Minibinder design against an HTH arsR-type domain-containing protein

The target is an HTH arsR-type domain-containing protein.

Target sequence: MTNIELHQDEASKAAAFLRSLGNEHRLQILCRLASGELNVGELHSTFSLSASAFSQHLAVLREQGLVQCRKEAQTIYYSIKDPDTLRFMQLLKDKFCPELPA

Starting binder sequence: SLEEELELLNMEMSLGIGFDGDKLVIRVIRRRKGEEKEIEEFYVLDDNSGDIYFKRKDDPNPIPLTPKQFLSDTGRVAELQEAIEAQ

Folding the sequences together gives this model.
């Protein structure tokens, strides 16, 4: 177990990430974004959540610094913000979100 | 509980996430305040083997975890870290 601290982030960022993985809906959001950017409508369509509840989950992920958004015309797009988070989710999605396409 | 809160007041904790080659590693270091002894624990996802396990530094025997156990256990570690830092 050498080289354990190669890319250690600060503890609060790590905790926020692990907390979001423990929430079923936020885990699924991160899994879907692991394959690339999606507009908010495409992302929402895969959940059985009200627009309000879905928006609250996205707000948590934004506040934690895990996802980012950009606006193009009247469309909002979401993506994973941090390259290490993206790499984590790419490794994890097949094990934790097996129903999603590879 | 009051007992859990008193225990948190006596603890320090460091939490890190990173890669060791093709392994995703979550490293937890815990120490009782005023003591030099540290307990170092690892939650590991090995991308090559597909193994998920928990390991203490001073114990040669890893404990296999299911994906669900990995998420549950690391989530509780995150909650503990945040509770300690809220002190």
């Amino acid at each position: 177990m050498t080289n354990i601290e190669l890319h250690q982030d600060e503890a609060s960022k790590a905790a926020a990430f692990l907390r979001s993985l423990g929430n079923e809906h936020r885990l699924q959001i991160l899994c879907r974004l692991a394959s690339g950017e999606l507009n908010v409508g495409e992302l929402h369509s895969t959940f059985s959540l009200s627009a309000s509840a879905f928006s609250q989950h996205l707000a948590v992920l934004r506040e934690q610094g895990l996802v980012q958004c950009r606006k193009e015309a009247q469309t909002i797009y979401y993506s994973i913000k941090d390259p290490d988070t993206l790499r984590f989710m790419q490794l994890l999605k097949d094990k934790f979100c097996p129903e999603l396409p590879a | 509980s009051l007992e859990e809160e008193l225990e948190l007041l006596n603890m320090e904790m460091s939490l890190g996430i990173g890669f060791d080659g093709d392994k995703l590693v979550i490293r937890v270091i815990r120490r009782r305040k005023g003591e030099e002894k540290e307990i170092e624990e690892f939650y590991v996802l090995d991308d090559n083997s597909g193994d998920i396990y928990f390991k203490r530094k001073d114990d040669p025997n890893p404990i296999p975890l299911t994906p669900k156990q990995f998420l549950s256990d690391t989530g509780r570690v995150a909650e503990l870290q945040e509770a300690i830092e809220a002190q």

All structures and changes in binding described here are computed predictions, not laboratory measurements.

Trial 1 makes the edit V25Y, and predicted affinity falls. Val25, in the binder's second strand, rests against target Ile4, whereas tyrosine finds no lasting partner. The ring may be too large to sit where the compact valine does. The starting design remains the parent sequence, on which the next edits are made.

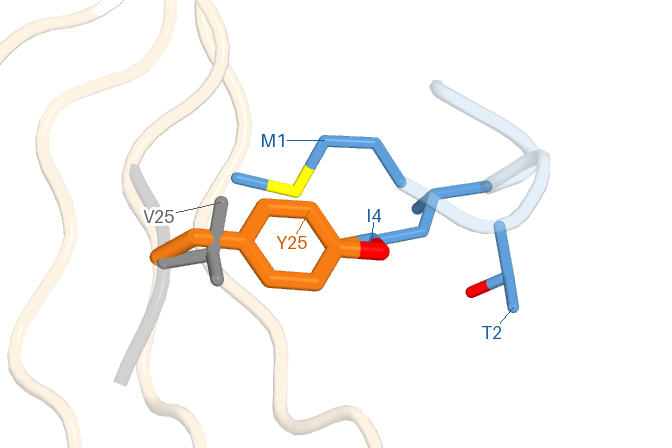
V25Y near target Met1, Thr2 and Ile4, with the old side chain in gray, the new one in orange and target residues in blue. Only one of the repeated predictions is pictured each time, with dashes for its possible hydrogen bonds; the discussion ignores those that don't recur across predictions.

Trial 2 combines D20E, E36D and T74I. Predicted affinity falls sharply, and the edits are dropped. In the parent sequence, Asp20 grazes target Asn3 and Ile4, Glu36 has no stable contact, and Thr74 in the second helix meets target Leu18. The variant cannot be placed reliably on the target. Extra bulk at position 74 is a plausible cause, though it is not tested alone.

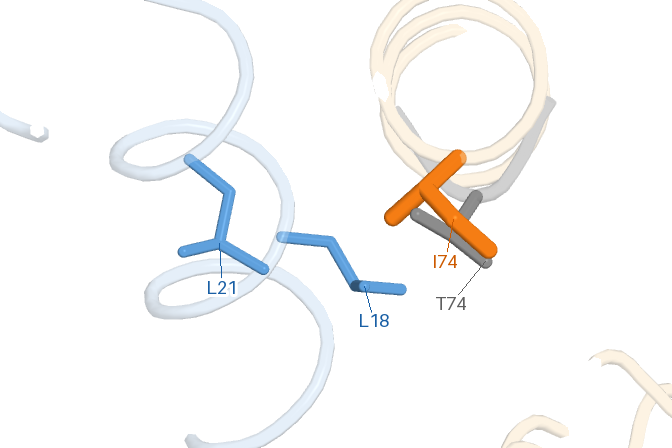
T74I with target Leu18 and Leu21.

In trial 3, predicted affinity rises with F42E. Phe42, in the binder's third strand, lies against target Met1 and Ile4, and glutamate gives up those contacts. The binder shifts: its Leu24 reaches target Leu91, its Gln81 meets target Ala15, and its Glu85 hydrogen-bonds to target Ser12. Contact with the target's helices may be worth more than a hold on its N-terminal loop. F42E joins the parent sequence.

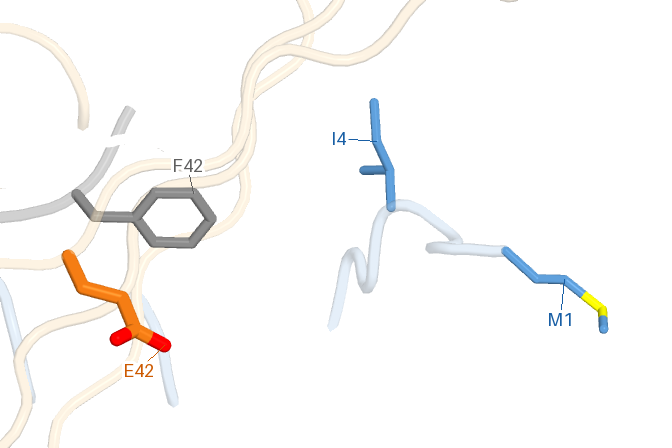
F42E with target Met1 and Ile4.

Trial 4 introduces E12Q, L15V and L45M, and predicted affinity falls steeply. Binder Glu12 has no regular partner, but Leu15 in the first strand covers target Ala14, Ala15 and Leu18, and binder Leu45 touches target Leu91 and Lys95. No dependable complex emerges for the variant. A shorter side chain at position 15 could leave a hydrophobic gap, but the edits cannot be separated. None is kept.

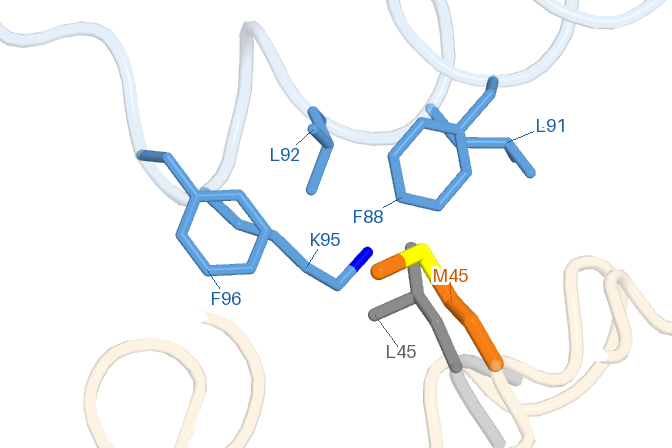
L45M beside target Phe88, Leu91, Leu92, Lys95 and Phe96.

With I17V, A78V and Q81A in trial 5, predicted affinity falls a long way. In the parent sequence, Ile17 sits against target Ala14, Phe17 and Phe88, Ala78 against target Ala15, Leu18 and Arg19, and Gln81 against target Ala11 and Ala15. The variant's binding position is uncertain. Trimming two side chains while enlarging a closely surrounded one may spoil the fit, and the set is discarded.

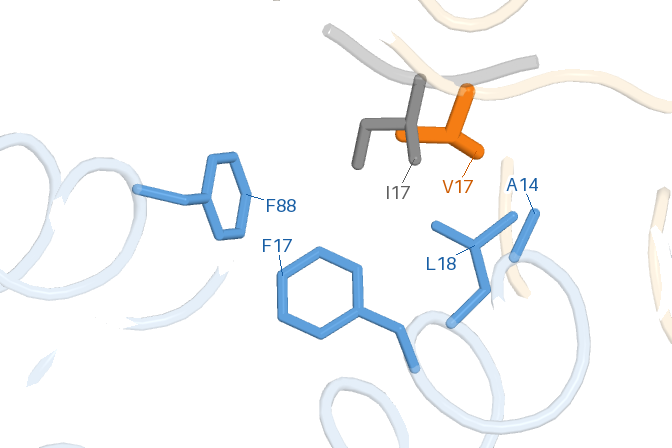
I17V among target Ala14, Phe17, Leu18 and Phe88.

Trial 6 tests E38P, T74I and E85Q, giving a large fall in predicted affinity. Binder loop position 38 stays out of contact, and Ile74 reaches target Leu21 as well as Leu18. However, binder Glu85 loses its hydrogen bonds to target Gln8 and Ser12 on becoming glutamine, perhaps because an amide is a weaker acceptor than a carboxylate. Binder Leu24 and Leu45 also separate from target Leu91, and binder Glu82 from target Ala15. These losses appear to outweigh the gain, and the parent sequence stands.

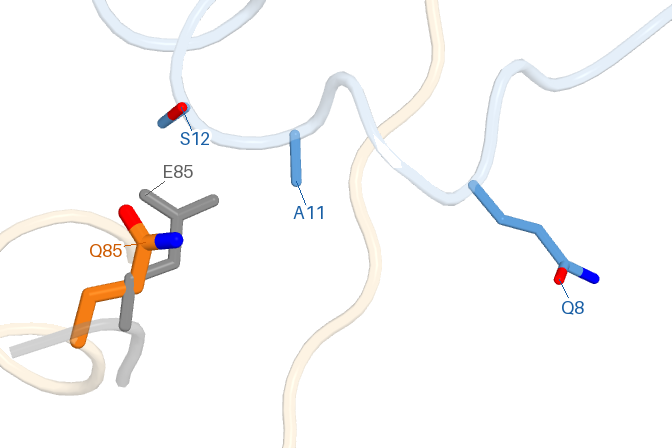
E85Q with target Gln8, Ala11 and Ser12.

Trial 7 brings L15M, L45F and L71Y together, and predicted affinity falls heavily. All three binder leucines are at the interface, with Leu71 in the second helix touching target Leu21 and Phe96. The variant yields no trustworthy bound structure. A bulky ring with a hydroxyl may suit that nonpolar spot poorly, although either other edit could contribute. All are set aside.

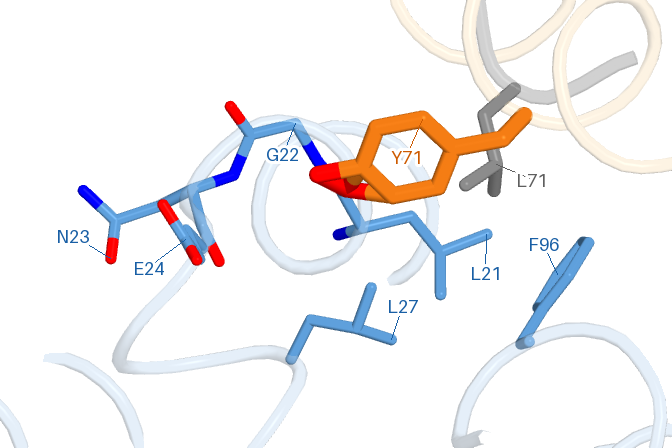
L71Y near target Leu21, Gly22, Asn23, Glu24, Leu27 and Phe96.

In trial 8, L24Y, R31Y and F70I make predicted affinity fall sharply. In the parent sequence, Leu24 nestles against target Phe88 and Leu91, Phe70 meets target Phe96, and Arg31 has no persistent contact. Crowding at position 24 and the loss of a ring at 70 are both possible causes, but the variant is not placed well enough to tell. The edits are dropped.

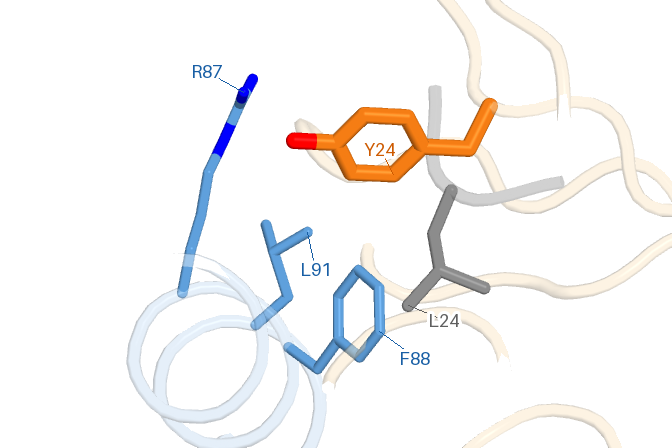
L24Y overlaid on the parent sequence's pose, with target Arg87, Phe88 and Leu91.

Trial 9 makes A78Y alone, and predicted affinity falls steeply. Ala78 lies where the binder's second helix passes close to target Ala15, Leu18 and Arg19. With tyrosine, no reliable binding arrangement is found, which suggests there is room for a methyl group but not a ring. Alanine stays.

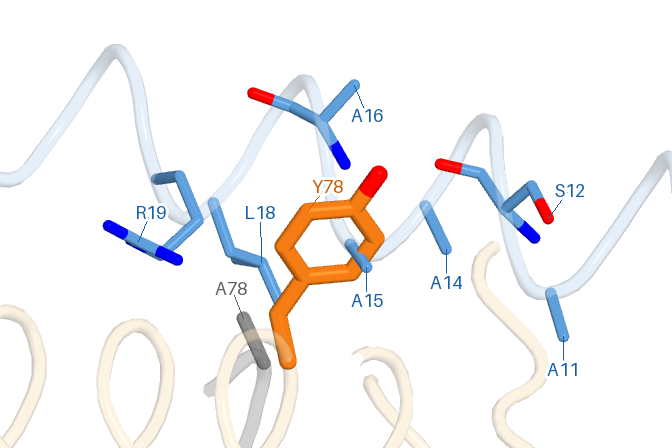
A78Y overlaid on the parent sequence's pose, with target Ala11, Ser12, Ala14, Ala15, Ala16, Leu18 and Arg19.

F70T, in trial 10, produces a large fall in predicted affinity. Binder Phe70 leans on target Phe96, and the threonine variant has no well-defined place on the target. A small polar side chain probably cannot replace that broad aromatic surface, a reading consistent with F70I in trial 8. Phenylalanine is retained.

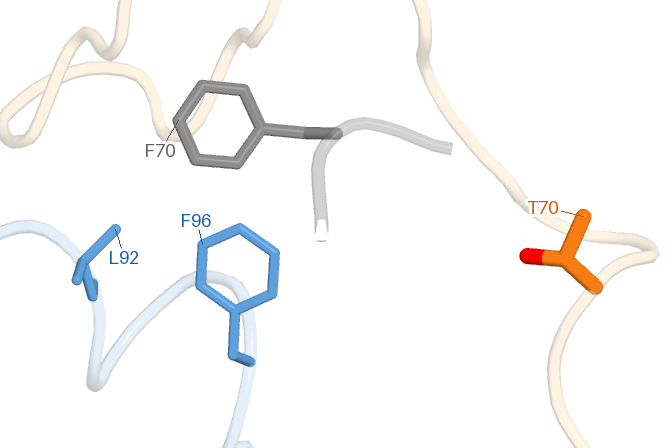
F70T overlaid on the parent sequence's pose, with target Leu92 and Phe96.

Trial 11 tests P67A, and predicted affinity falls far below that of the parent sequence. Alanine in the binder's second helix still touches target Phe96, as proline does. Binder Ile52 gains contact with that ring, while binder Leu24 loses target Leu91. These modest changes do not explain so large a fall; proline's rigid backbone may help set the local shape. The edit is not kept.

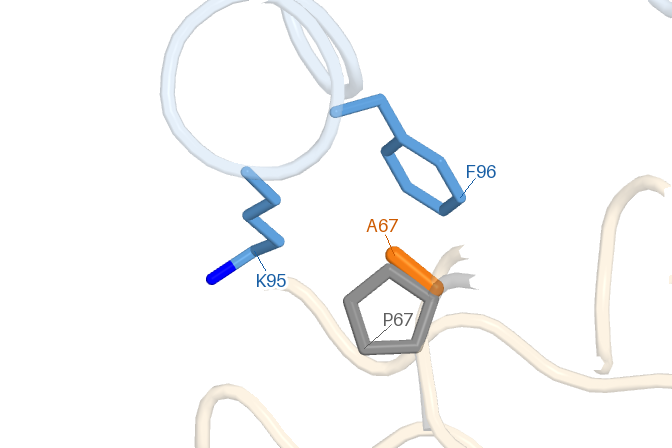
P67A with target Lys95 and Phe96.

Trial 12 combines E38I, L45Y and E79D, and predicted affinity rises. Tyr45 in the binder's third strand keeps leucine's contacts with target Leu91 and Lys95 and extends to Phe96. Binder Gly50 gains a backbone hydrogen bond to target Lys95, and binder Ile52 settles against target Lys95 and Phe96. Position 38 remains out of contact, and binder Asp79 meets target Arg19 as glutamate did. Fuller coverage of the target's C-terminal helix may explain the gain, though no edit is isolated. All three enter the parent sequence.

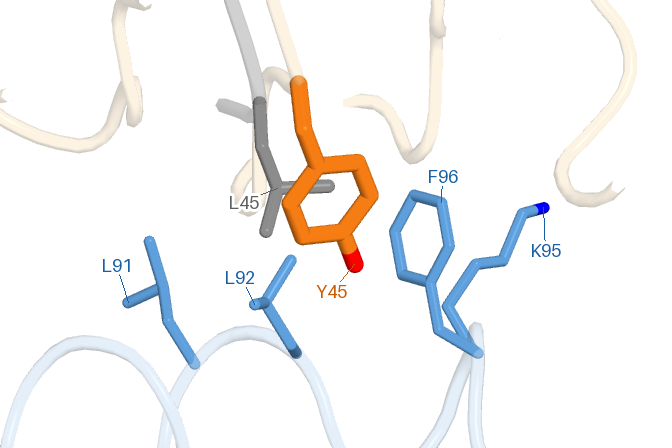
L45Y beside target Leu91, Leu92, Lys95 and Phe96.

With R31M, E42F and D79K in trial 13, predicted affinity falls. Neither binder Met31 nor the restored Phe42 holds on to the target. Binder Lys79 loses aspartate's contact with target Arg19, and binder Leu15 slips off target Ala14. Charge repulsion or the reversal of F42E could be responsible, but their effects are entangled. The parent sequence is unchanged.

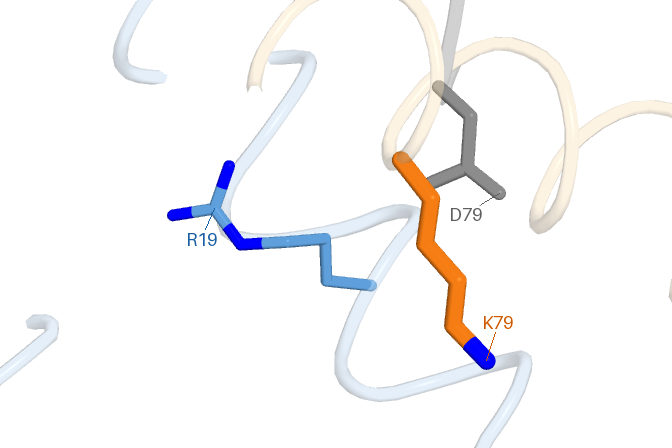
D79K with target Arg19.

Trial 14 makes I38P, Y45V and D79K, and predicted affinity rises. Binder Val45 keeps target Leu91 and trades Lys95 and Phe96 for Leu92, while binder Ile17 gains target Leu18. Binder Gly50 and Ile52 let go of target Lys95, and binder Pro38 makes no lasting contact. Binder Lys79 now lies against target Arg19 despite their like charges. A better fit against the target's leucines may outweigh these costs, though no edit can take sole credit. All three are carried forward, showing that neither Pro38 nor Lys79 rules out a gain.

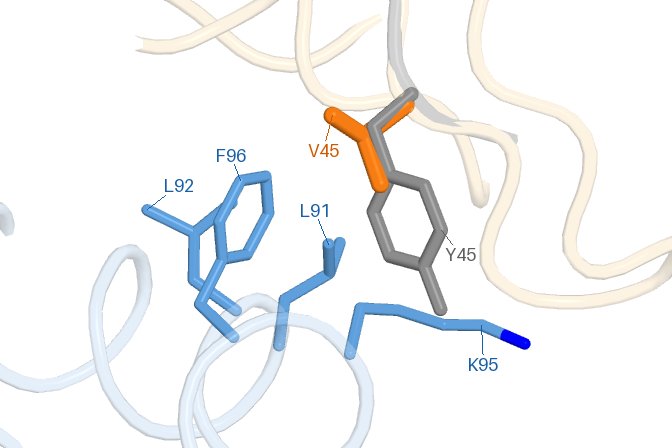
Y45V beside target Leu91, Leu92, Lys95 and Phe96.

In trial 15, Q81A makes predicted affinity fall. Gln81 in the binder's second helix touches target Ala15, which alanine no longer reaches. Binder Ile17 also loses target Leu18, and binder Glu85 its hydrogen bond to target Ser12, so glutamine may help seat the surrounding interface. It stays.

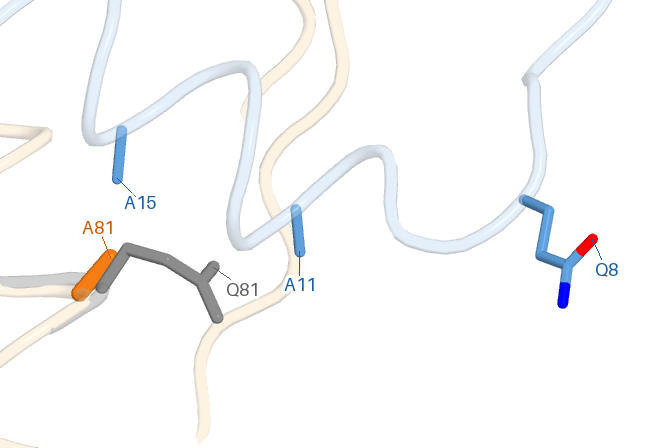
Q81A with target Gln8, Ala11 and Ala15.

Trial 16 tests L71F, and predicted affinity falls sharply. Binder Leu71 fits against target Leu21 and Phe96, while the phenylalanine variant cannot be positioned with any certainty. Together with L71Y in trial 7, this suggests that the ring itself fits poorly, with or without a hydroxyl. Leucine is kept.

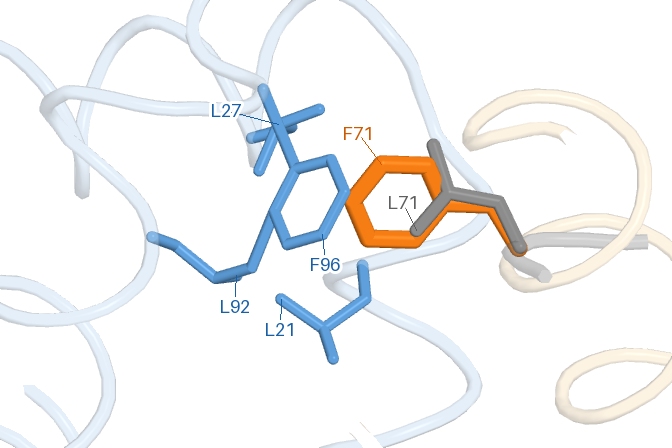
L71F among target Leu21, Leu27, Leu92 and Phe96.

The best design comes from trial 14. It differs from the start by E38P, F42E, L45V and E79K, and its predicted affinity is far higher.

Final binder sequence: SLEEELELLNMEMSLGIGFDGDKLVIRVIRRRKGEEKPIEEEYVVDDNSGDIYFKRKDDPNPIPLTPKQFLSDTGRVAKLQEAIEAQ

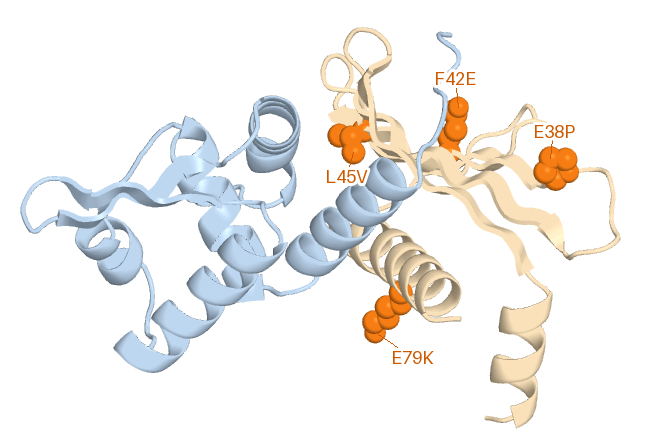
The final complex, with the target in pale blue, the binder in pale orange and side chains that differ from the start as orange spheres.

The predictions favor a closely fitted hydrophobic face against this target's helices. On the binder's strands, Leu15, Ile17 and Ile26 cover the patch around target Ala14 and Leu18, while Phe19, Leu24 and Val45 cover the patch around target Phe88, Leu91 and Leu92. Position 45 allows some variety, since tyrosine and valine both appear in improved designs. Around target Phe96, the preferred binder residues are proline at 67, phenylalanine at 70 and leucine at 71.

Further along that binder helix, the predictions favor a small residue at 78 and polar side chains beyond it: Gln81 against target Ala15, Glu82 in a salt bridge with target Arg19, and Glu85 hydrogen-bonded to target Gln8 and Ser12. Position 79 tolerates either charge, and glutamate is preferred to phenylalanine at 42, even at the cost of contact with the target's N-terminus. They argue against rings at 71 or 78, threonine at 70 and alanine at 67 or 81. Edits at 15, 17, 24, 74 and 85 also warrant caution, although they are tested only in combinations.